# Mutating an antibody Fv against a DUF104 protein

The target is a DUF104 domain-containing protein from Chloroflexota.

Target sequence (residues named without a prefix): MIYKVSYVVVGKKHPGEIINMDTPPRVGDRVQLGDEMFEITEVVDLMPPRGEFAYLHATCRPVKQTSSTTETEDH

Starting Fv (heavy chain H: and light chain L:, each numbered sequentially): VH: EVQLVESGGGLVQPGGSLRLSCAASGYISDRYVGNWVRQAPGKGLEWVGMIIDLLNFRRYNQKFKDRFTISVDKSKNTLYLQMNSLRAEDTAVYYCARQLFDGEDSDSYYWGQGTLVTVSS VL: DIQMTQSPSSLSASVGDRVTITCRASKTIRYYLAWYQQKPGKAPKLLIYSGSTLQSGVPSRFSGSGSGTDFTLTISSLQPEDFATYYCQQRWDTQWTFGQGTKVEIK

In silico complex, binder last:
Amino acid sequence: MIYKVSYVVVGKKHPGEIINMDTPPRVGDRVQLGDEMFEITEVVDLMPPRGEFAYLHATCRPVKQTSSTTETEDH
Amino acid sequence: EVQLVESGGGLVQPGGSLRLSCAASGYISDRYVGNWVRQAPGKGLEWVGMIIDLLNFRRYNQKFKDRFTISVDKSKNTLYLQMNSLRAEDTAVYYCARQLFDGEDSDSYYWGQGTLVTVSS
Amino acid sequence: DIQMTQSPSSLSASVGDRVTITCRASKTIRYYLAWYQQKPGKAPKLLIYSGSTLQSGVPSRFSGSGSGTDFTLTISSLQPEDFATYYCQQRWDTQWTFGQGTKVEIK
Repeated sequence: MIYKVSYVVVGKKHPGEIINMDTPPRVGDRVQLGDEMFEITEVVDLMPPRGEFAYLHATCRPVKQTSSTTETEDH
Repeated sequence: EVQLVESGGGLVQPGGSLRLSCAASGYISDRYVGNWVRQAPGKGLEWVGMIIDLLNFRRYNQKFKDRFTISVDKSKNTLYLQMNSLRAEDTAVYYCARQLFDGEDSDSYYWGQGTLVTVSS
Repeated sequence: DIQMTQSPSSLSASVGDRVTITCRASKTIRYYLAWYQQKPGKAPKLLIYSGSTLQSGVPSRFSGSGSGTDFTLTISSLQPEDFATYYCQQRWDTQWTFGQGTKVEIK
């Protein structure tokens, strides 16, 4: 099953994207759209599955930029 | 059977604007993807952009830097391409093409016969 | 973006020749590839979809093969009406991309 996912961004101007994925998106997941990272807040069925595709609509919002903390104890 | 007819091409000066139309003669649902594809004289096919009316989704070839806008008028069964700030390199035959968004790869693809846009001073 | 590279850009052949045109995608497109034929002043005509499936009404001398990134269009015995330009197109991504075309000319 291939998931054809329509991503819509709320909370900033962004064109969104349609992406074919091997796993379904889930609320709370992060997704990169262009150069920016977003958090999925809602996932709904867009239309019934057809052929090898499932069709989903995912609403997402910008995430805050946070610096990664590098663990100094890593070997 | 769906037939697509482009119109609105013609001669325009650099910097000018032009709106192309693509009228469909048969039923087109909001699940169809509306595409514009162009071909400069002696050159290959170049995708311009698309709209999926069901999703209010638009995507454009970044080459055009927001100079082009695609829209649909469902009541007239017509796809539009608005072209602004035209340049000589935009001289081409412009085709519209439609396919079902949730169609299988076996589904029919409809192409118009094209309309010529010439950008020259 | 998925780039499509066709080879060769042009070829000369005689009626009855076997012709092979290749198309390479910059990323896997699985089997979501179409082949088109275009004659001057006409819109492209679909020949093959899903990499290898012949469109209805297209002569059986046309065949397609390949999957992933490498695809081939073959004309087993070239006919006078086959002199045209051929394009591949990926149908995996919503942004359509075409190969640059292969012009097949009479020798």

Every structure and outcome here is a computed prediction, not a measurement.

## The loops around target I18 and M47

Variant 1 applies H:L54V, H:D102E and L:R30K to the starting design. H:L54 grazes M47, while H:D102 rests against M47 and Y55 and makes a backbone hydrogen bond to R50. L:R30 touches I2 and forms a salt bridge with D22. Is this combination an upgrade?

Prediction: No, a large downgrade, and the starting design remains the current lead. No reliable pose emerges. All three mutations are conservative, which suggests that side-chain shape matters at one or more of these sites.

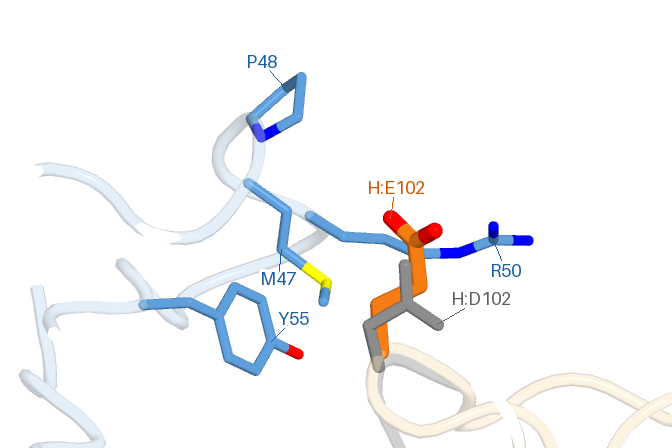
H:D102E, with the old side chain in gray, the new one in orange, and target M47, P48, R50 and Y55 in blue. Throughout, dashed lines are the polar contacts of just the one model drawn; the text goes by what most predictions agree on, which may be fewer bonds.

Variant 2 combines H:G103Y, L:Y32K and L:W92I. H:G103 brushes R50, and L:Y32 hydrogen-bonds to E52 and leans on F53. L:W92 covers I2 and N20, with a backbone hydrogen bond to the latter. Do these mutations impair binding?

Prediction: Yes, severely. The Fv cannot be placed with confidence, possibly because two broad aromatic contacts are removed at once.

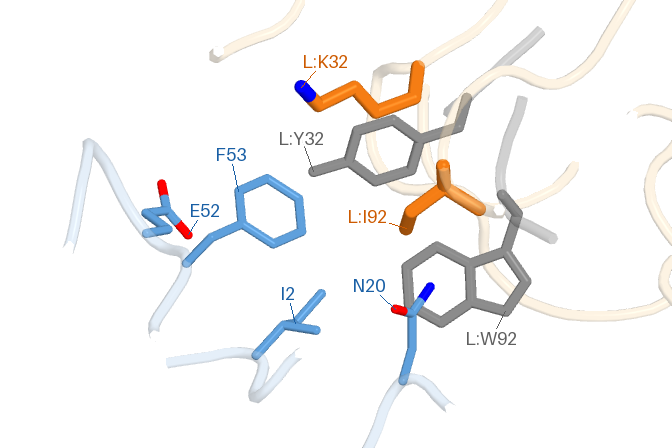
L:W92I and L:Y32K with target I2, N20, E52 and F53.

Variant 3 carries only H:F57I, in CDR-H2, where the phenylalanine lies against strand residues E17 and I18. Would this make binding worse or better?

Prediction: Much worse, with no dependable pose. Isoleucine is also hydrophobic, so the reach and flat face of the ring are probably what suit this strand.

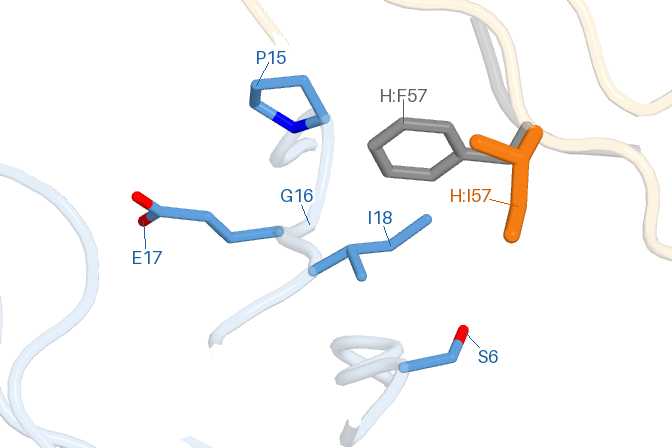
H:F57I laid onto the earlier design's pose, with target G16, E17 and I18.

## The R50–E52 loop and neighboring strands

Variant 4 makes L:Y31N in CDR-L1, where the tyrosine touches E52 and hydrogen-bonds to it. What is the net effect on binding?

Prediction: Essentially none, and the current lead stays. Asparagine only skims E52, suggesting that the tyrosine's contacts contribute little overall.

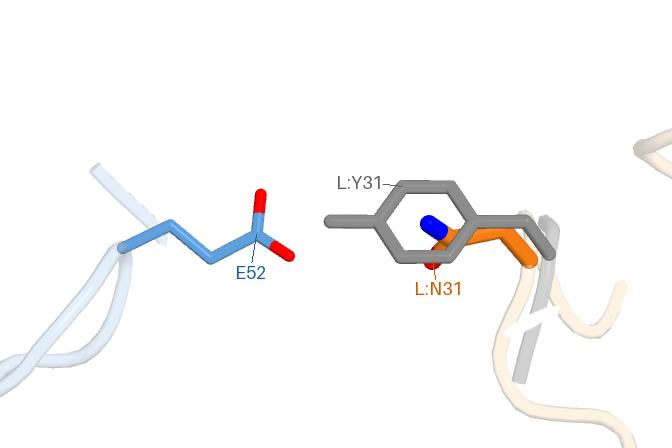
L:Y31N with target E52.

Variant 5 joins H:I52P, H:G103T and L:Y31K. H:I52 and H:G103 make only glancing contact with I18 and R50, respectively, while L:Y31 bonds to E52. Is this an upgrade?

Prediction: No, a downgrade, and the pose is uncertain. Adding proline or removing glycine restricts the backbone and could distort a loop, but no single mutation can be blamed.

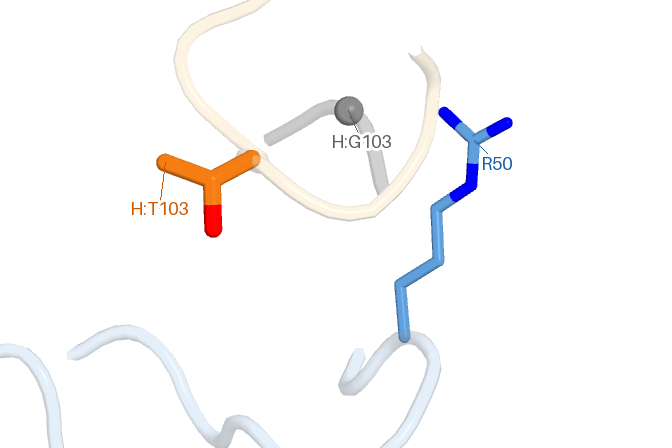
H:G103T laid onto the earlier design's pose, with target R50.

Variant 6 brings together H:I52L, H:D102S and H:D107T. H:I52 just reaches I18. Both aspartates engage R50 from CDR-H3, H:D102 through a backbone hydrogen bond and H:D107 through a salt bridge. Does this set impair binding?

Prediction: Yes, greatly. No convincing complex is found. Removing two negative charges near R50 is a plausible cause.

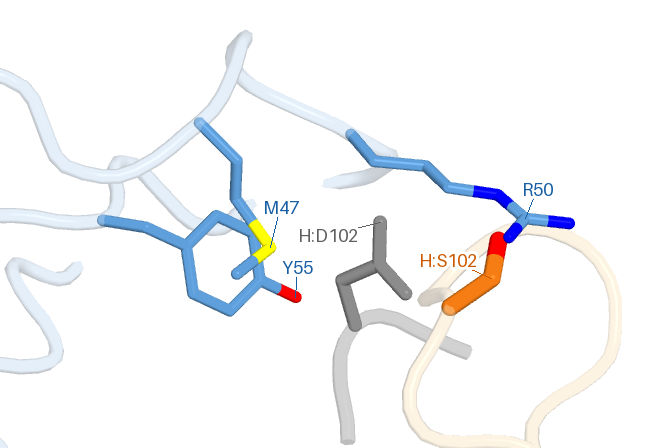
H:D102S laid onto the earlier design's pose, with target M47, R50 and Y55.

Variant 7 contains H:F57H, H:D102M and L:R30Y. H:F57 lies on E17 and I18, H:D102 meets M47, R50 and Y55, and L:R30 touches I2 and pairs with D22. Would binding be worse or better?

Prediction: Far worse, without a trustworthy pose. A more polar ring beside I18 could contribute, as could the loss of either charge.

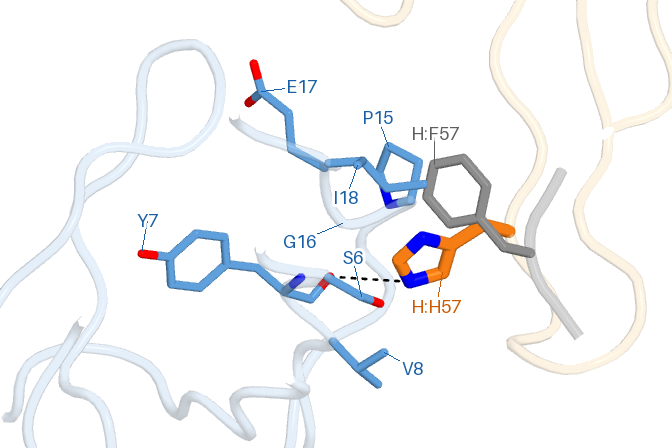
H:F57H with target S6, V8, G16, E17 and I18.

Variant 8 makes the single mutation L:Y31V, replacing the tyrosine that rests on and bonds to E52. What is the net effect on binding?

Prediction: A net gain, and this becomes the current lead. Valine has no persistent target contact, so the contacts do not explain the gain. An indirect effect on the shape of CDR-L1 is possible.

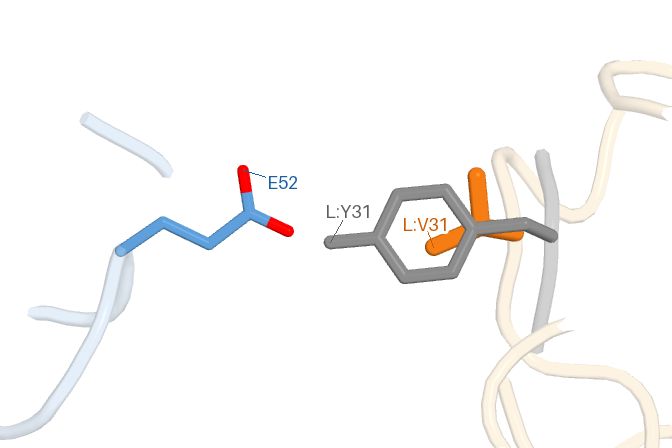
L:Y31V with target E52.

## The strand face around target K4, N20 and Y55

Variant 9 adds H:F101Y, H:D102E and L:T94I on top of L:Y31V. H:F101 sits among K4, I18, M47 and Y55. H:D102 touches M47 and Y55 and bonds to R50, while L:T94 meets I18 from CDR-L3. Is this an upgrade?

Prediction: Yes, an upgrade, and all three mutations join the current lead. H:Y101 keeps the ring's contacts and adds L46. H:E102 still touches M47 and Y55, but its backbone hydrogen bond now goes to Y55. L:I94 offers I18 a more hydrophobic partner.

Elsewhere, H:L54 gains contact with L46, and H:E104 forms a salt bridge with K4 and touches F53. A better-seated CDR-H3 may explain the gain, though no mutation is isolated. H:D102E also appears in variant 1, so its surroundings seem to matter.

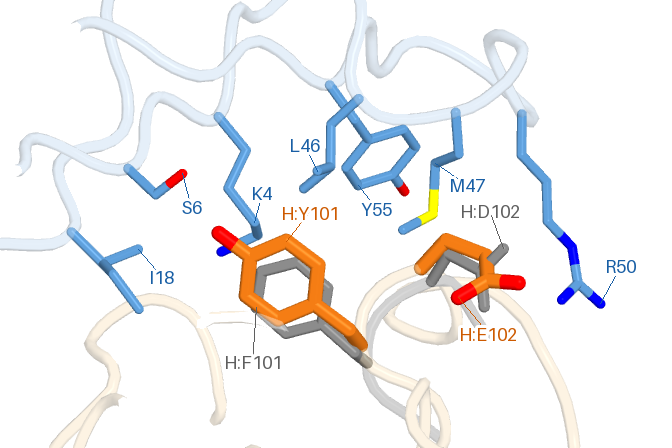
H:F101Y and H:D102E with target K4, I18, L46, M47, R50 and Y55.

Variant 10 introduces H:L55D, H:E102P and L:W92Y. H:L55 contacts S6 and L46, and H:E102 contacts M47 and Y55. In the current lead, L:W92 spans I2, N20 and F53. Do these mutations impair binding?

Prediction: Yes, badly. The pose shifts, bringing new hydrogen bonds from H:D55 to target H57 and, through backbone, from L:Y92 to K4 and L:S50 to E52. However, H:P102 loses Y55, H:Y101 loses K4, and both H:F57 and H:R59 lose their contacts with E17. The new bonds apparently cannot repay these losses.

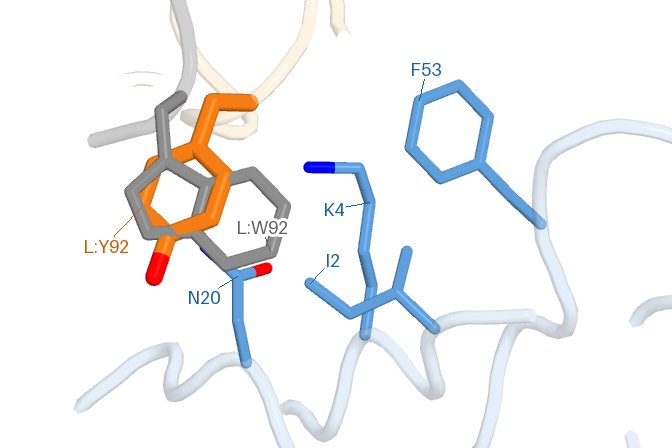
L:W92Y with target I2, K4, N20 and F53.

Variant 11 combines H:L54F, H:E102K and L:W92F. H:L54 touches L46, H:E102 lies against M47 and Y55, and L:W92 covers I2, N20 and F53. Would binding be worse or better?

Prediction: Much worse, and the Fv finds no clear placement. Reversing a charge near the basic K4 and R50 may be costly, though either new phenylalanine could also fit poorly.

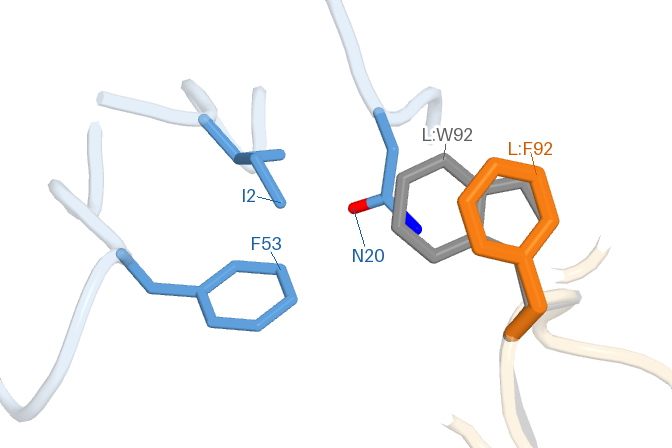
L:W92F laid onto the earlier design's pose, with target I2, N20 and F53.

## CDR-H2 and the light-chain contacts

Variant 12 carries H:L54T, H:R59H and L:R30G. H:L54 rests on L46. H:R59 hydrogen-bonds to the G16 backbone and forms a salt bridge with E17, while L:R30 forms one with D22. What is the net effect on binding?

Prediction: A large net loss, with no reliable pose. Two acidic target residues lose their arginine partners, which may account for much of it.

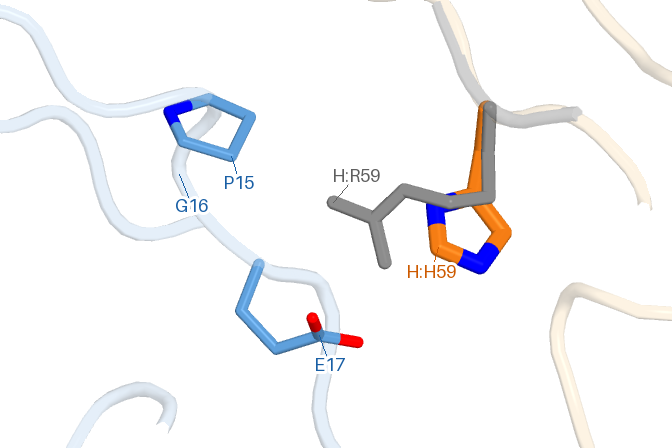
H:R59H laid onto the earlier design's pose, with target P15, G16 and E17.

Variant 13 makes H:L54G, L:Y32R and the reversion L:I94T. H:L54 touches L46, L:Y32 engages E52 and F53, and L:I94 meets I18. Is this an upgrade?

Prediction: No, a steep downgrade that leaves the pose unresolved. Each mutation takes nonpolar surface away from a hydrophobic target residue, so the damage may be shared.

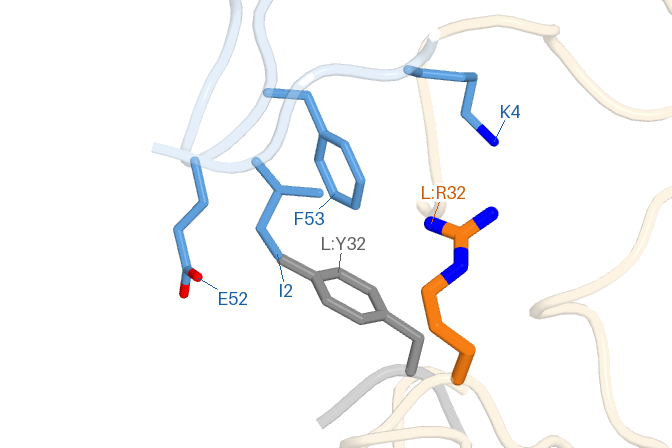
L:Y32R with target I2, K4, E52 and F53.

Variant 14 groups H:L55W, H:L100Y and L:W92L. H:L55 contacts S6 and L46, H:L100 grazes R50, and L:W92 lies across I2, N20 and F53. Does this group impair binding?

Prediction: Yes, severely. In a shifted pose, H:W55 meets target V44, L46 and H57, and H:Y100 has no lasting contact. L:L92 makes backbone hydrogen bonds to K4 and N20 but lacks the tryptophan's packing. As in variant 10, CDR-H2 loses its E17 contacts and H:Y101 loses K4. H:D107 also moves close to E52, and repulsion between these acids may add to the cost.

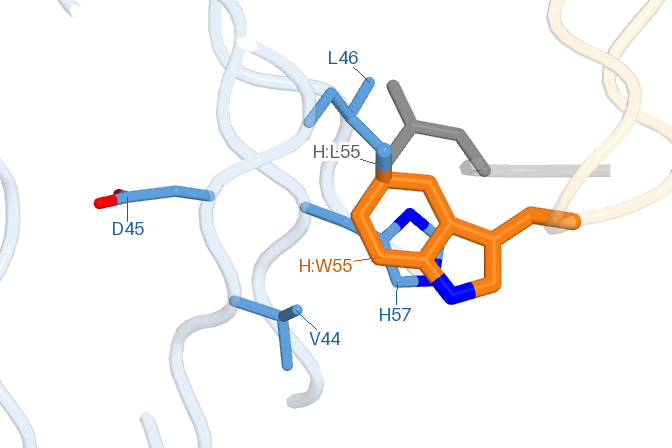
H:L55W, with the old binder laid onto the new pose, beside target V44, D45, L46 and H57.

Variant 15 has just H:F57L. In the current lead, this ring stretches over G16, E17 and I18. Would leucine make binding worse or better?

Prediction: Far worse. The Fv adopts a different pose, in which the leucine touches only I18. Together with variant 3, this suggests that a smaller aliphatic side chain cannot replace the ring.

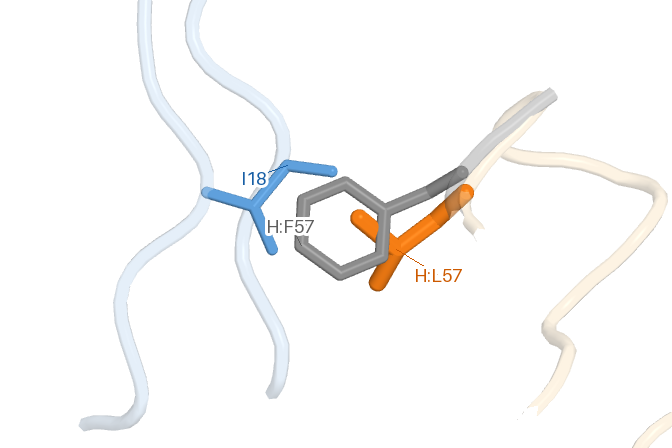
H:F57L, with the old binder laid onto the new pose, beside target I18.

## CDR-H3 and the L46–F53 stretch

Variant 16 combines H:L55D, H:E102G and L:W92Y. H:L55 meets S6 and L46, H:E102 meets M47 and Y55, and L:W92 meets I2, N20 and F53. What is the net effect on binding?

Prediction: A heavy net loss, with no credible pose. Only position H:102 differs from variant 10. The two shared mutations may be responsible, but both variants also give up the glutamate.

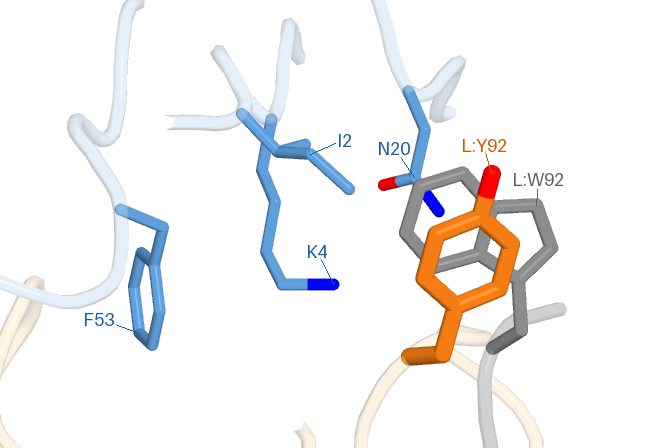
L:W92Y with target I2, K4, N20 and F53.

Variant 17 makes H:G103P alone, at a glycine that lightly brushes R50 and Y55. Is it an upgrade?

Prediction: No, a downgrade. Proline holds no stable target contact, and its neighbors suffer: H:E102 loses its backbone hydrogen bond to Y55, and H:E104 loses K4 and F53. Glycine's flexibility probably lets the loop position both glutamates.

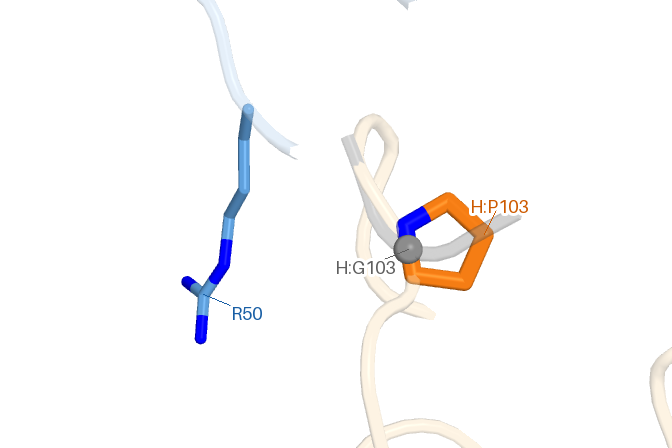
H:G103P with target R50.

Variant 18 contains H:R31N, H:L54I and L:Y32W. H:R31 touches M47 from CDR-H1, H:L54 touches L46, and L:Y32 bonds to E52 while resting on E52 and F53. Do these mutations impair binding?

Prediction: Yes, greatly. The pose shifts, with H:N31 and H:I54 both on L46 and L:W32 lacking any consistent contact. H:E104 loses its K4 salt bridge, F53 contact and Y55 hydrogen bond. Tryptophan may be too bulky here, though it is not tested alone.

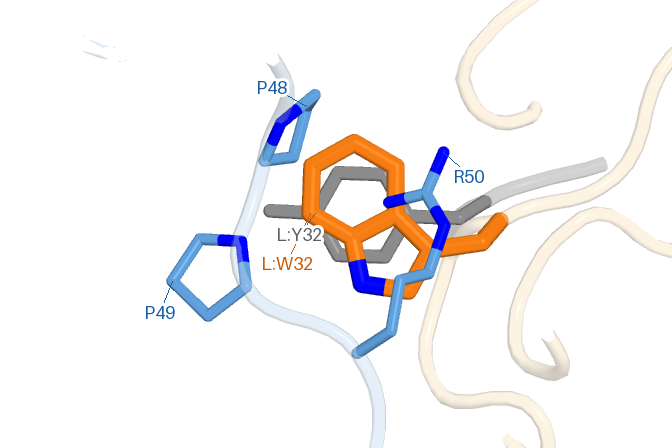
L:Y32W, with the old binder laid onto the new pose, beside target P48, P49 and R50.

## The whole interface

The best design is variant 9, which carries L:Y31V, H:F101Y, H:D102E and L:T94I. It is predicted to bind far better than the starting design, with moderate confidence in the modelled interface.

Final Fv: VH: EVQLVESGGGLVQPGGSLRLSCAASGYISDRYVGNWVRQAPGKGLEWVGMIIDLLNFRRYNQKFKDRFTISVDKSKNTLYLQMNSLRAEDTAVYYCARQLYEGEDSDSYYWGQGTLVTVSS VL: DIQMTQSPSSLSASVGDRVTITCRASKTIRVYLAWYQQKPGKAPKLLIYSGSTLQSGVPSRFSGSGSGTDFTLTISSLQPEDFATYYCQQRWDIQWTFGQGTKVEIK

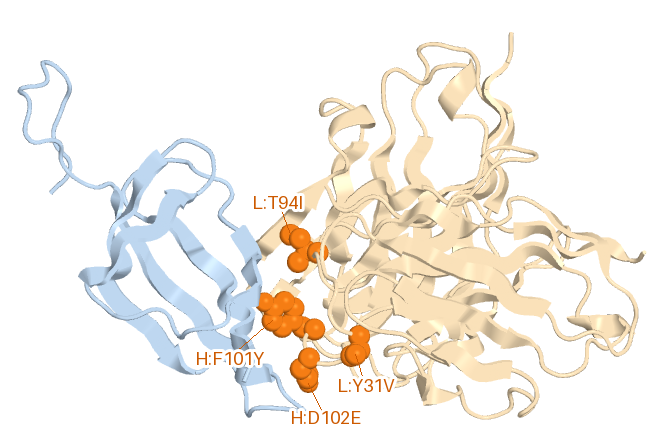
The final complex, with the target in pale blue, the binder in pale orange and side chains that differ from the start as orange spheres.

The predictions favor aromatic rings spread over the target's strands. The clearest case is phenylalanine at H:57, over G16–I18. Evidence from combined mutations also supports tyrosine at H:101 among K4, I18, L46, M47 and Y55, tryptophan at L:92 on I2, N20 and F53, and tyrosine at L:32 beside E52 and F53. Aliphatic side chains complete the packing, with leucines at H:54 and H:55 against L46 and isoleucine at L:94 against I18.

Around this patch, the favored design pairs opposite charges: H:R59 with E17, L:R30 with D22 and H:E104 with K4. It has glutamate at H:102 against M47 and Y55, a flexible glycine at H:103, and valine at L:31, where direct contact appears unnecessary.

The predictions argue against leucine or isoleucine at H:57 and proline at H:103. More tentatively, they disfavor shrinking L:W92, replacing L:Y32 or the two CDR-H2 leucines, and removing the salt bridges.